Target, a reverse transcriptase-like protein from Bacillales: MEVFVDGASAGNPGPSGAGIVLKAEGIYEQFAIPLAVMTNHEAEFIAIKLGLEEAIKKQATLIRLYSDSKVAIEAIHKRHAKNPLFKPHLEAILEMADSFELFFAEWRNVSQNKQADQLARQAIKKQKQPGVK

Starting design, a 78-residue minibinder: QEEEEEEESEGEELFGRYEETYPNGDTLTIKMFRKKNGRYRAQIALIKADGGIIVAMINAPSLDLLIRRVELVREYLQ

Predicted starting complex, target first:
Amino acid sequence: MEVFVDGASAGNPGPSGAGIVLKAEGIYEQFAIPLAVMTNHEAEFIAIKLGLEEAIKKQATLIRLYSDSKVAIEAIHKRHAKNPLFKPHLEAILEMADSFELFFAEWRNVSQNKQADQLARQAIKKQKQPGVK
Amino acid sequence: QEEEEEEESEGEELFGRYEETYPNGDTLTIKMFRKKNGRYRAQIALIKADGGIIVAMINAPSLDLLIRRVELVREYLQ
């Protein structure tokens, strides 16, 4: 299963959102998830966490994660984050990553992750419409 | 010297490590761990010369299956 994620923030910090795309044989699902006020980097970690949670709900055992956050991909590689705001998210990410039979995490520049970026921005816009949903 | 800083997380033992730098500047790192529960884990990283990063994490119930999966991932990354 391919999992494309993006975290976006309308400010640093600001209203944030997560975009998630799940792709596999006969599966194509999209999520635009509003997040709290946070930094873009924190939103990126949460987007990864939420994307992997959705993949687990699909009972996926082989995961290819794509993110445009080098900070997050390097933290996964090193299994460590210095920033205490990232640590609890990284711990959840690594626990899920270790639960898969095979887990790939690949950095992609933003131009190669446009759909997840659009979903993250849509999630931010949903927050700016009081009384909607 | 300080590279011996814990390569093991809680409940795991590092028992194998491999590093290679290709002529194009890409660097491959492989770490293999034995867990207390008798299962195995591997971590593979390809750091590309252009700044690309690919990380793979492999879990297997046996050493033989771990090694086979490591070889398949290594071939896939090439």

The site combines a target strand, running through Leu102 to Trp107, with a helical face bearing Ile73, Glu74 and His77, and a nearby patch around Arg79 and Asp98. The binder's fourth strand pairs with the target strand, flanked by its third strand and its helix.

Nothing here is measured in a lab: all structures and outcomes come from computer prediction. Each trial is compared with the baseline, the best design so far.

## Trial 1

Is the G51L, V55A variant predicted to outperform the baseline?

Result: No, it underperforms badly. Leu51 loses the backbone hydrogen bond that Gly51 makes to the target's Lys70. Ala55 still touches target His77 and pairs with Ala105, but offers less nonpolar surface than valine. Either change could be responsible.

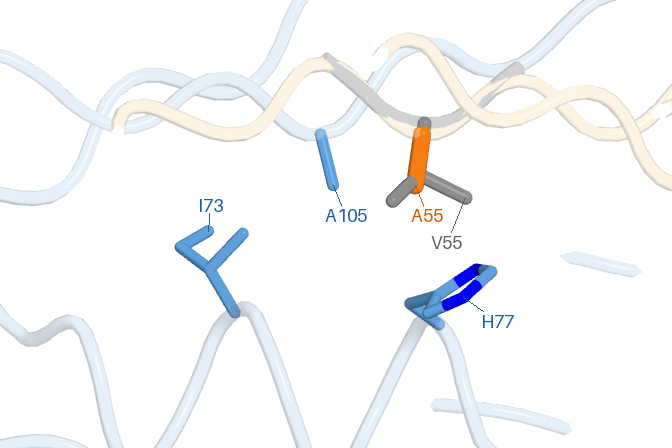
V55A beside target Ile73, His77 and Ala105, with the old side chain gray, the new one orange and target residues blue. Only one of the repeated predictions is pictured each time, with dashes for its possible hydrogen bonds; the description keeps to bonds found in a majority of the models.

## Trial 2

How do I47R, I53L and A56V affect predicted binding?

Result: They probably improve it, and all three enter the baseline. On the third strand, Ile47 only grazes target His77, whereas Arg47 forms a salt bridge with Glu74. Leu53 and Val56 keep their predecessors' contacts, with target Ile73, Glu74 and Trp107 and with Phe104, respectively. The new charge pair is a plausible cause, though not isolated here.

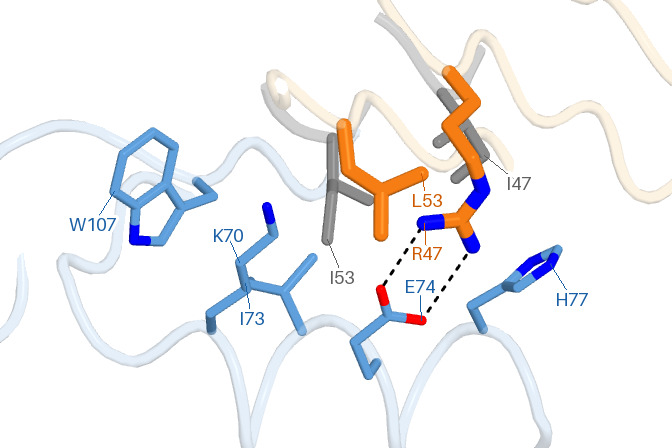
I53L and I47R near target Ile73, Glu74, His77 and Trp107.

## Trial 3

Would ordering V55I with V73M be expected to give a better binder?

Result: No, a much worse one. Ile55 adds contact with target Ile73, and Met73, on the binder's helix, still rests on Leu102 and Phe104. However, binder Ile58 loses Leu102. The larger side chains may disturb a close fit.

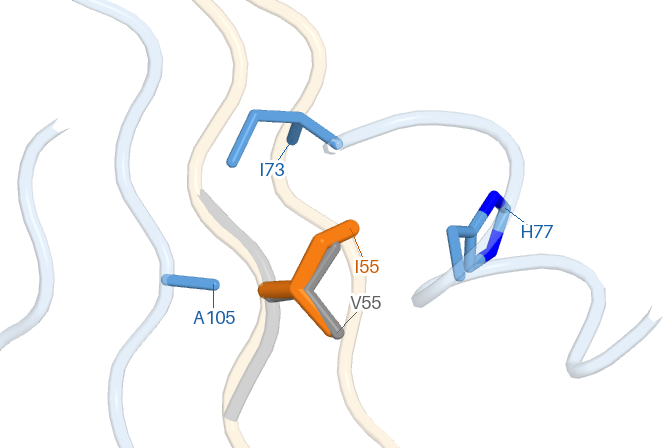
V55I among target Ile73, His77 and Ala105.

## Trial 4

Which is predicted to bind more strongly, N59Y with R69N or the baseline?

Result: The baseline, by far. Tyr59 keeps the backbone pairing with target Glu101 but loses Asn59's hydrogen bonds to the backbone of Asp98 and Phe100. On the helix, Asn69 gives up arginine's salt bridge to Glu101. Two polar links go together, so blame cannot yet be divided.

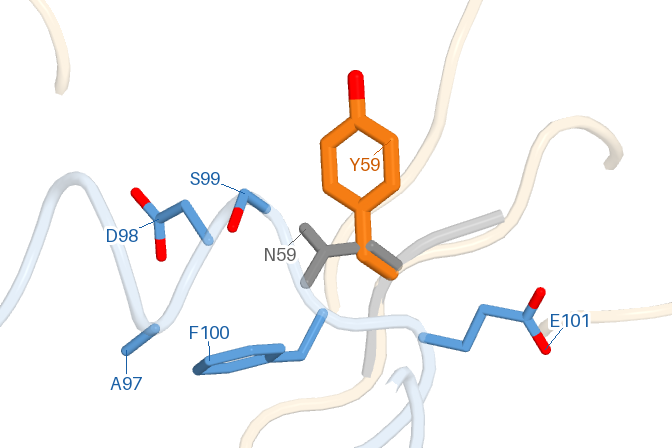
N59Y beside target Asp98, Phe100 and Glu101.

## Trial 5

Does the R41D, G52I, M57W variant outperform the baseline in the prediction?

Result: No, it falls far behind. In the baseline, Arg41 sits near the like-charged target Arg79, Gly52 skims Trp107, and Met57 lies against Ile76 and Phe103. The variant cannot be placed reliably, so its contacts are unknown. Added bulk on the pairing strand may outweigh any relief of charge repulsion.

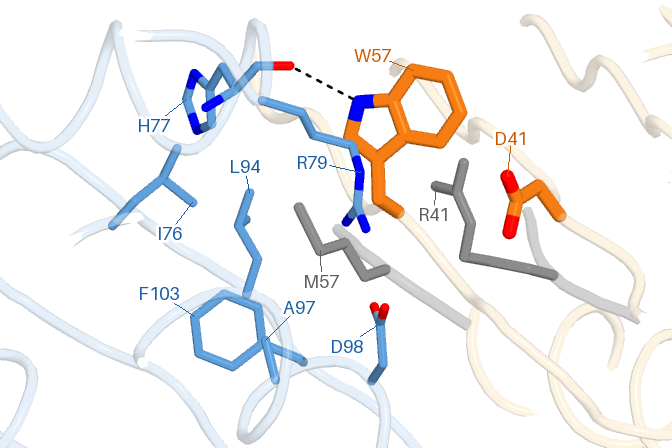
M57W and R41D with target Ile76, Arg79 and Phe103.

## Trial 6

What does E4D do to predicted binding?

Result: The variant probably matches the baseline, which stays. Neither acid holds a lasting contact with the target from this binder loop, so shortening the side chain presumably matters little.

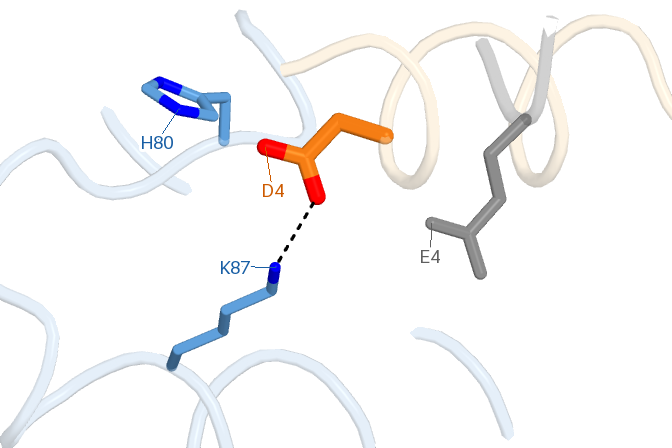
E4D with target His80 and Lys87, the old binder overlaid on the new pose.

## Trial 7

Would M57N be expected to give a better binder?

Result: No, an equivalent one, and Met57 stays. Asn57 trades contact with target Ile76 for hydrogen bonds to Asp98 and the Ala97 backbone, while keeping Phe103. Elsewhere, binder Gly51 loses its bond to Lys70 and Asn59 stops packing against Asp98. Gains and losses may cancel.

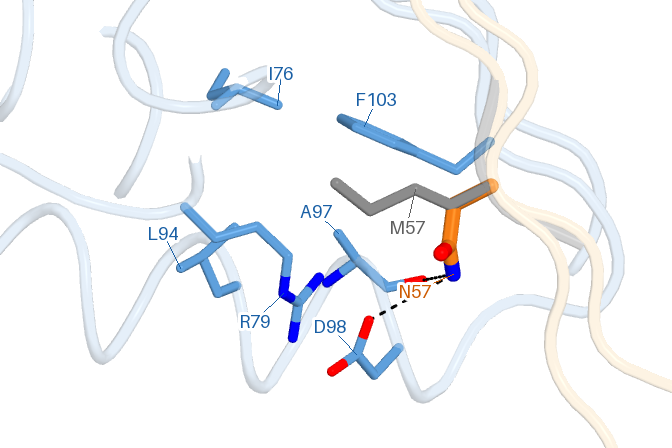
M57N among target Ile76, Ala97, Asp98 and Phe103.

## Trial 8

Which ranks higher for predicted binding, R47N or the baseline?

Result: The baseline. Short, neutral Asn47 loses the salt bridge to target Glu74 and merely brushes His77. This single swap supports the idea that arginine's reach and charge contribute to the gain in trial 2.

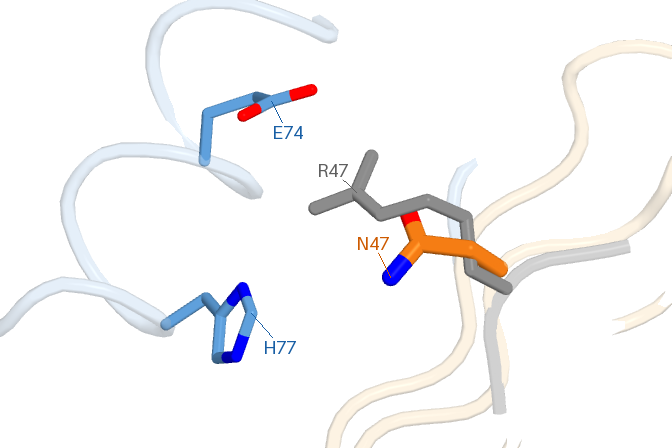
R47N near target Glu74 and His77.

## Trial 9

Is V56L with N59Y predicted to outperform the baseline?

Result: No, it does far worse. Val56 normally rests on target Phe104, and Asn59 bonds to the loop before the target strand. No dependable arrangement emerges for the variant, so the new contacts cannot be read. Tyr59 is shared with trial 4, making it a suspect.

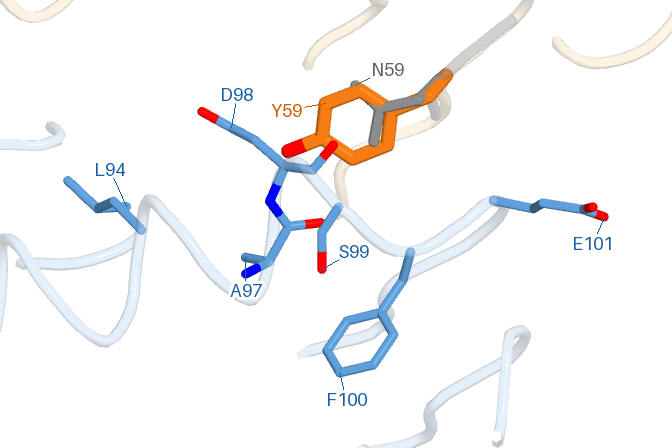
N59Y near target Asp98, Phe100 and Glu101, the variant overlaid on the earlier design's pose.

## Trial 10

How do G51E, I54K and V56W affect modelled binding?

Result: They probably weaken it greatly. Glu51 loses the backbone bond to target Lys70. Lys54 keeps Glu106 and joins Trp56 against Phe104, while binder Tyr76 loses both Phe104 and its hydrogen bond to Arg64. Crowding may displace the binder's helix, though no one swap can be singled out.

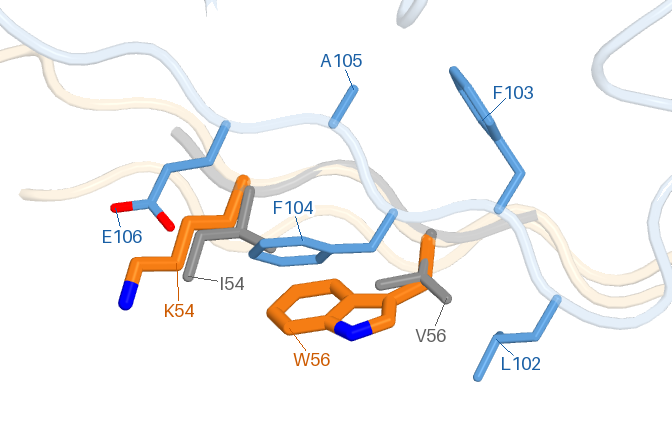
V56W and I54K along target Phe104 and Glu106.

## Trial 11

Would N59Y alone give a better binder, by the prediction?

Result: No, a far worse one. Tyr59 still leans on target Asp98, but the hydrogen bonds to the backbone of Asp98, Phe100 and Glu101 vanish. A bulky ring apparently cannot replace the compact amide, and this swap could suffice to explain trials 4 and 9.

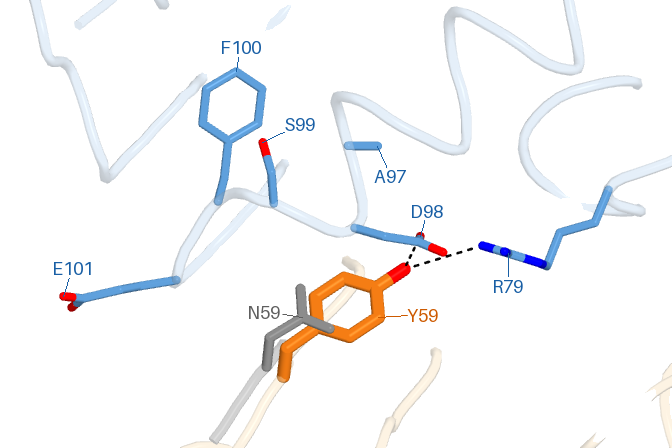
N59Y with target Arg79, Asp98, Phe100 and Glu101.

## Trial 12

Which is expected to bind more strongly, M57Q or the baseline?

Result: The variant appears stronger and becomes the baseline. Gln57 gives up target Ile76 but keeps Phe103, and hydrogen-bonds to Arg79, Asp98 and the Ala97 backbone. Binder Val55 also gains packing, although Asn59 loses its bond to Asp98. Glutamine is one carbon longer than asparagine, which may let it span both charged residues.

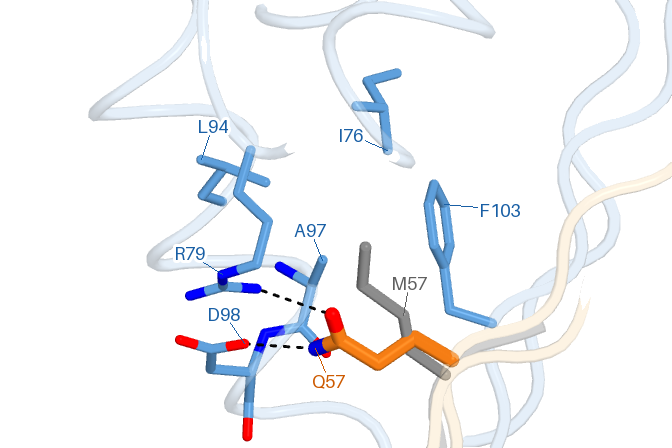
M57Q among target Arg79, Ala97, Asp98 and Phe103.

## Trial 13

Is the E6Q, K31F variant predicted to outperform the baseline?

Result: Yes, and both swaps are kept. Loop residue Glu6 has no stable target contact, while Gln6, whose amide can donate a hydrogen bond, reaches the backbone of target His77. Position 31, on the second strand, stays off the target either way, and Gln57 loses its bond to Ala97. The new bond may explain the gain, but an indirect effect of Phe31 remains possible.

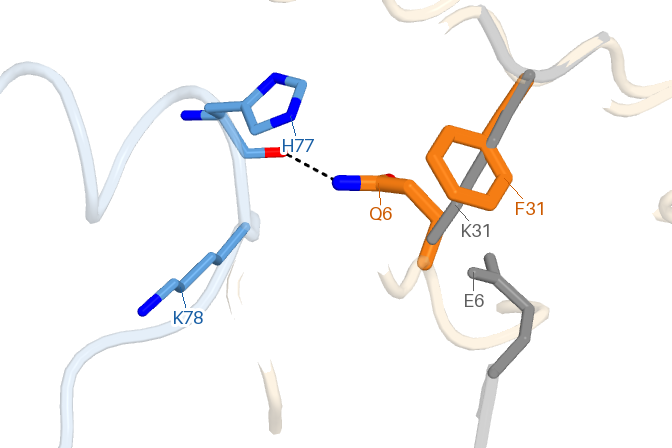
E6Q and K31F with target His77 and Lys78, the old binder overlaid on the new pose.

## Trial 14

What do G51M and Q57N do to predicted binding?

Result: They probably weaken it sharply. Asn57 keeps target Phe103 but loses the bonds to Arg79 and Asp98, and binder Val55 loses some packing. Met51 retains the backbone bond to Lys70, so any cost of replacing glycine is not evident from its contacts.

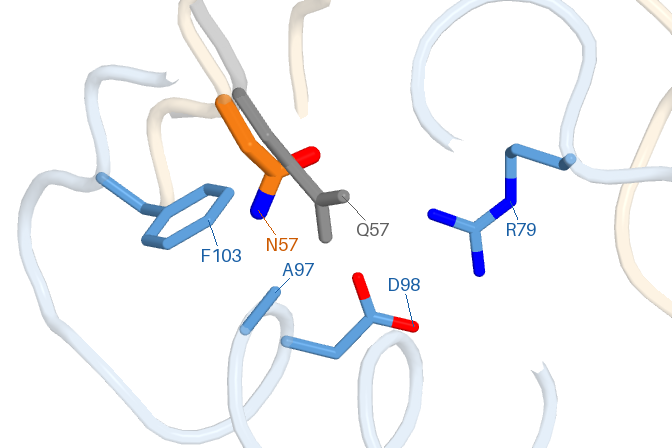
Q57N with target Arg79, Ala97, Asp98 and Phe103.

## Trial 15

Would ordering L53I, V56A and R69Y be expected to give a better binder?

Result: No, a worse one. Ile53 and Ala56 keep the same target partners, although alanine offers Phe104 less surface. Tyr69 loses the salt bridge to target Glu101 and hardly reaches Leu102. The cost could come from any of the three.

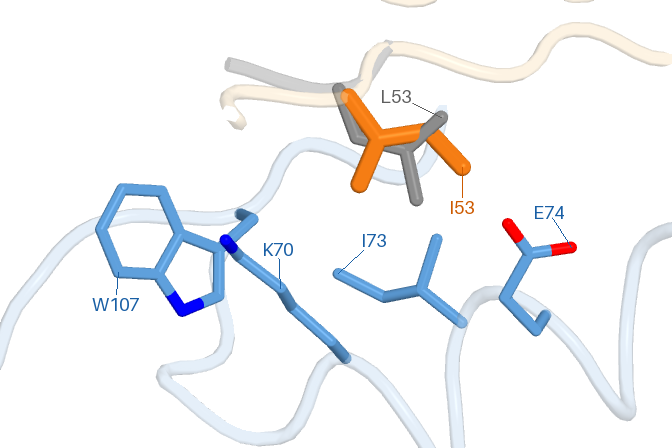
L53I beside target Ile73, Glu74 and Trp107.

## Trial 16

Which binds more strongly in the prediction, N59S or the baseline?

Result: The baseline, by a wide margin. Asn59 here bonds to the backbone of target Ala97, Phe100 and Glu101, whereas Ser59 makes only glancing contact. With both serine and tyrosine faring poorly, the site seems to need asparagine's particular reach and geometry.

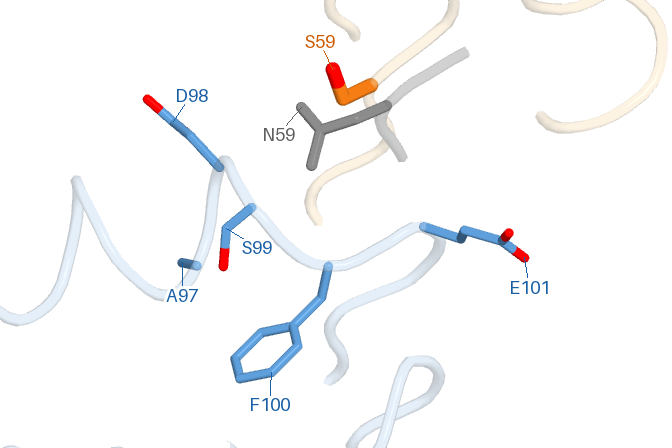
N59S beside target Ala97, Asp98, Phe100 and Glu101.

## Trial 17

Is V56A with Q57V predicted to outperform the baseline?

Result: No, it underperforms. Ala56 still meets target Phe104 and Val57 keeps Phe103, but valine's side chain cannot hydrogen-bond to Arg79 or Asp98. That loss is a likely cause, though Ala56, also present in trial 15, may contribute.

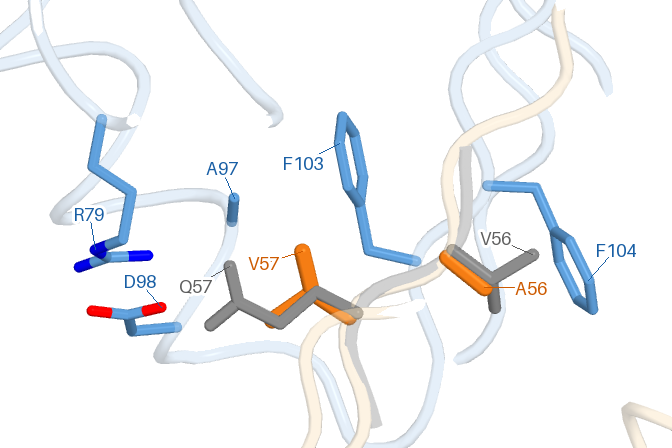
Q57V and V56A near target Arg79, Asp98, Phe103 and Phe104.

## Trial 18

How do E7A and R69I affect predicted binding?

Result: The variant probably matches the baseline, so neither swap is kept. Loop position 7 has no steady target partner before or after. Ile69 loses the salt bridge to target Glu101, while binder Glu10 gains one with Arg79. Either the new pair compensates, or Arg69 matters less than its contacts suggest.

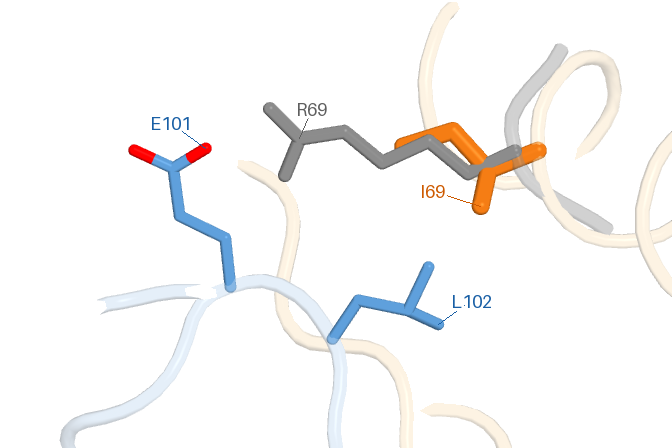
R69I near target Glu101 and Leu102.

## What does this target want from a binder?

The best design comes from trial 13. It carries E6Q, K31F, I47R, I53L, A56V and M57Q, and is predicted to bind far better than the start, with a confidently modelled interface.

Final sequence: QEEEEQEESEGEELFGRYEETYPNGDTLTIFMFRKKNGRYRAQIALRKADGGLIVVQINAPSLDLLIRRVELVREYLQ

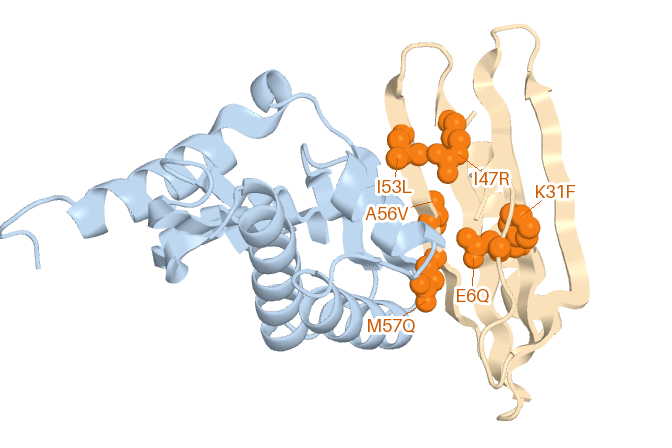
The final complex, with the target pale blue, the binder pale orange and side chains that differ from the start as orange spheres.

The predictions favor a binder strand whose residues 53, 55, 57 and 59 pair with the backbone of target Trp107, Ala105, Phe103 and Glu101. Modest nonpolar side chains suit its middle: Leu53 and Val55 against the target helix, and Val56 and Ile58 on Phe104 and Leu102, with the binder's Val73 and Tyr76 also covering Phe104.

The clearest preferences are polar: Asn59 for the backbone of the target loop, Gln57 to span Arg79 and Asp98, and Arg47 for Glu74. Gln6 may add a useful bond at His77, while Arg69 seems replaceable in at least one setting.

The predictions argue against tyrosine or serine at 59 and asparagine at 47. Replacing Gly51, changing Val55 or enlarging Val56 also accompanies large predicted losses, but always alongside other swaps, so those cautions are less certain.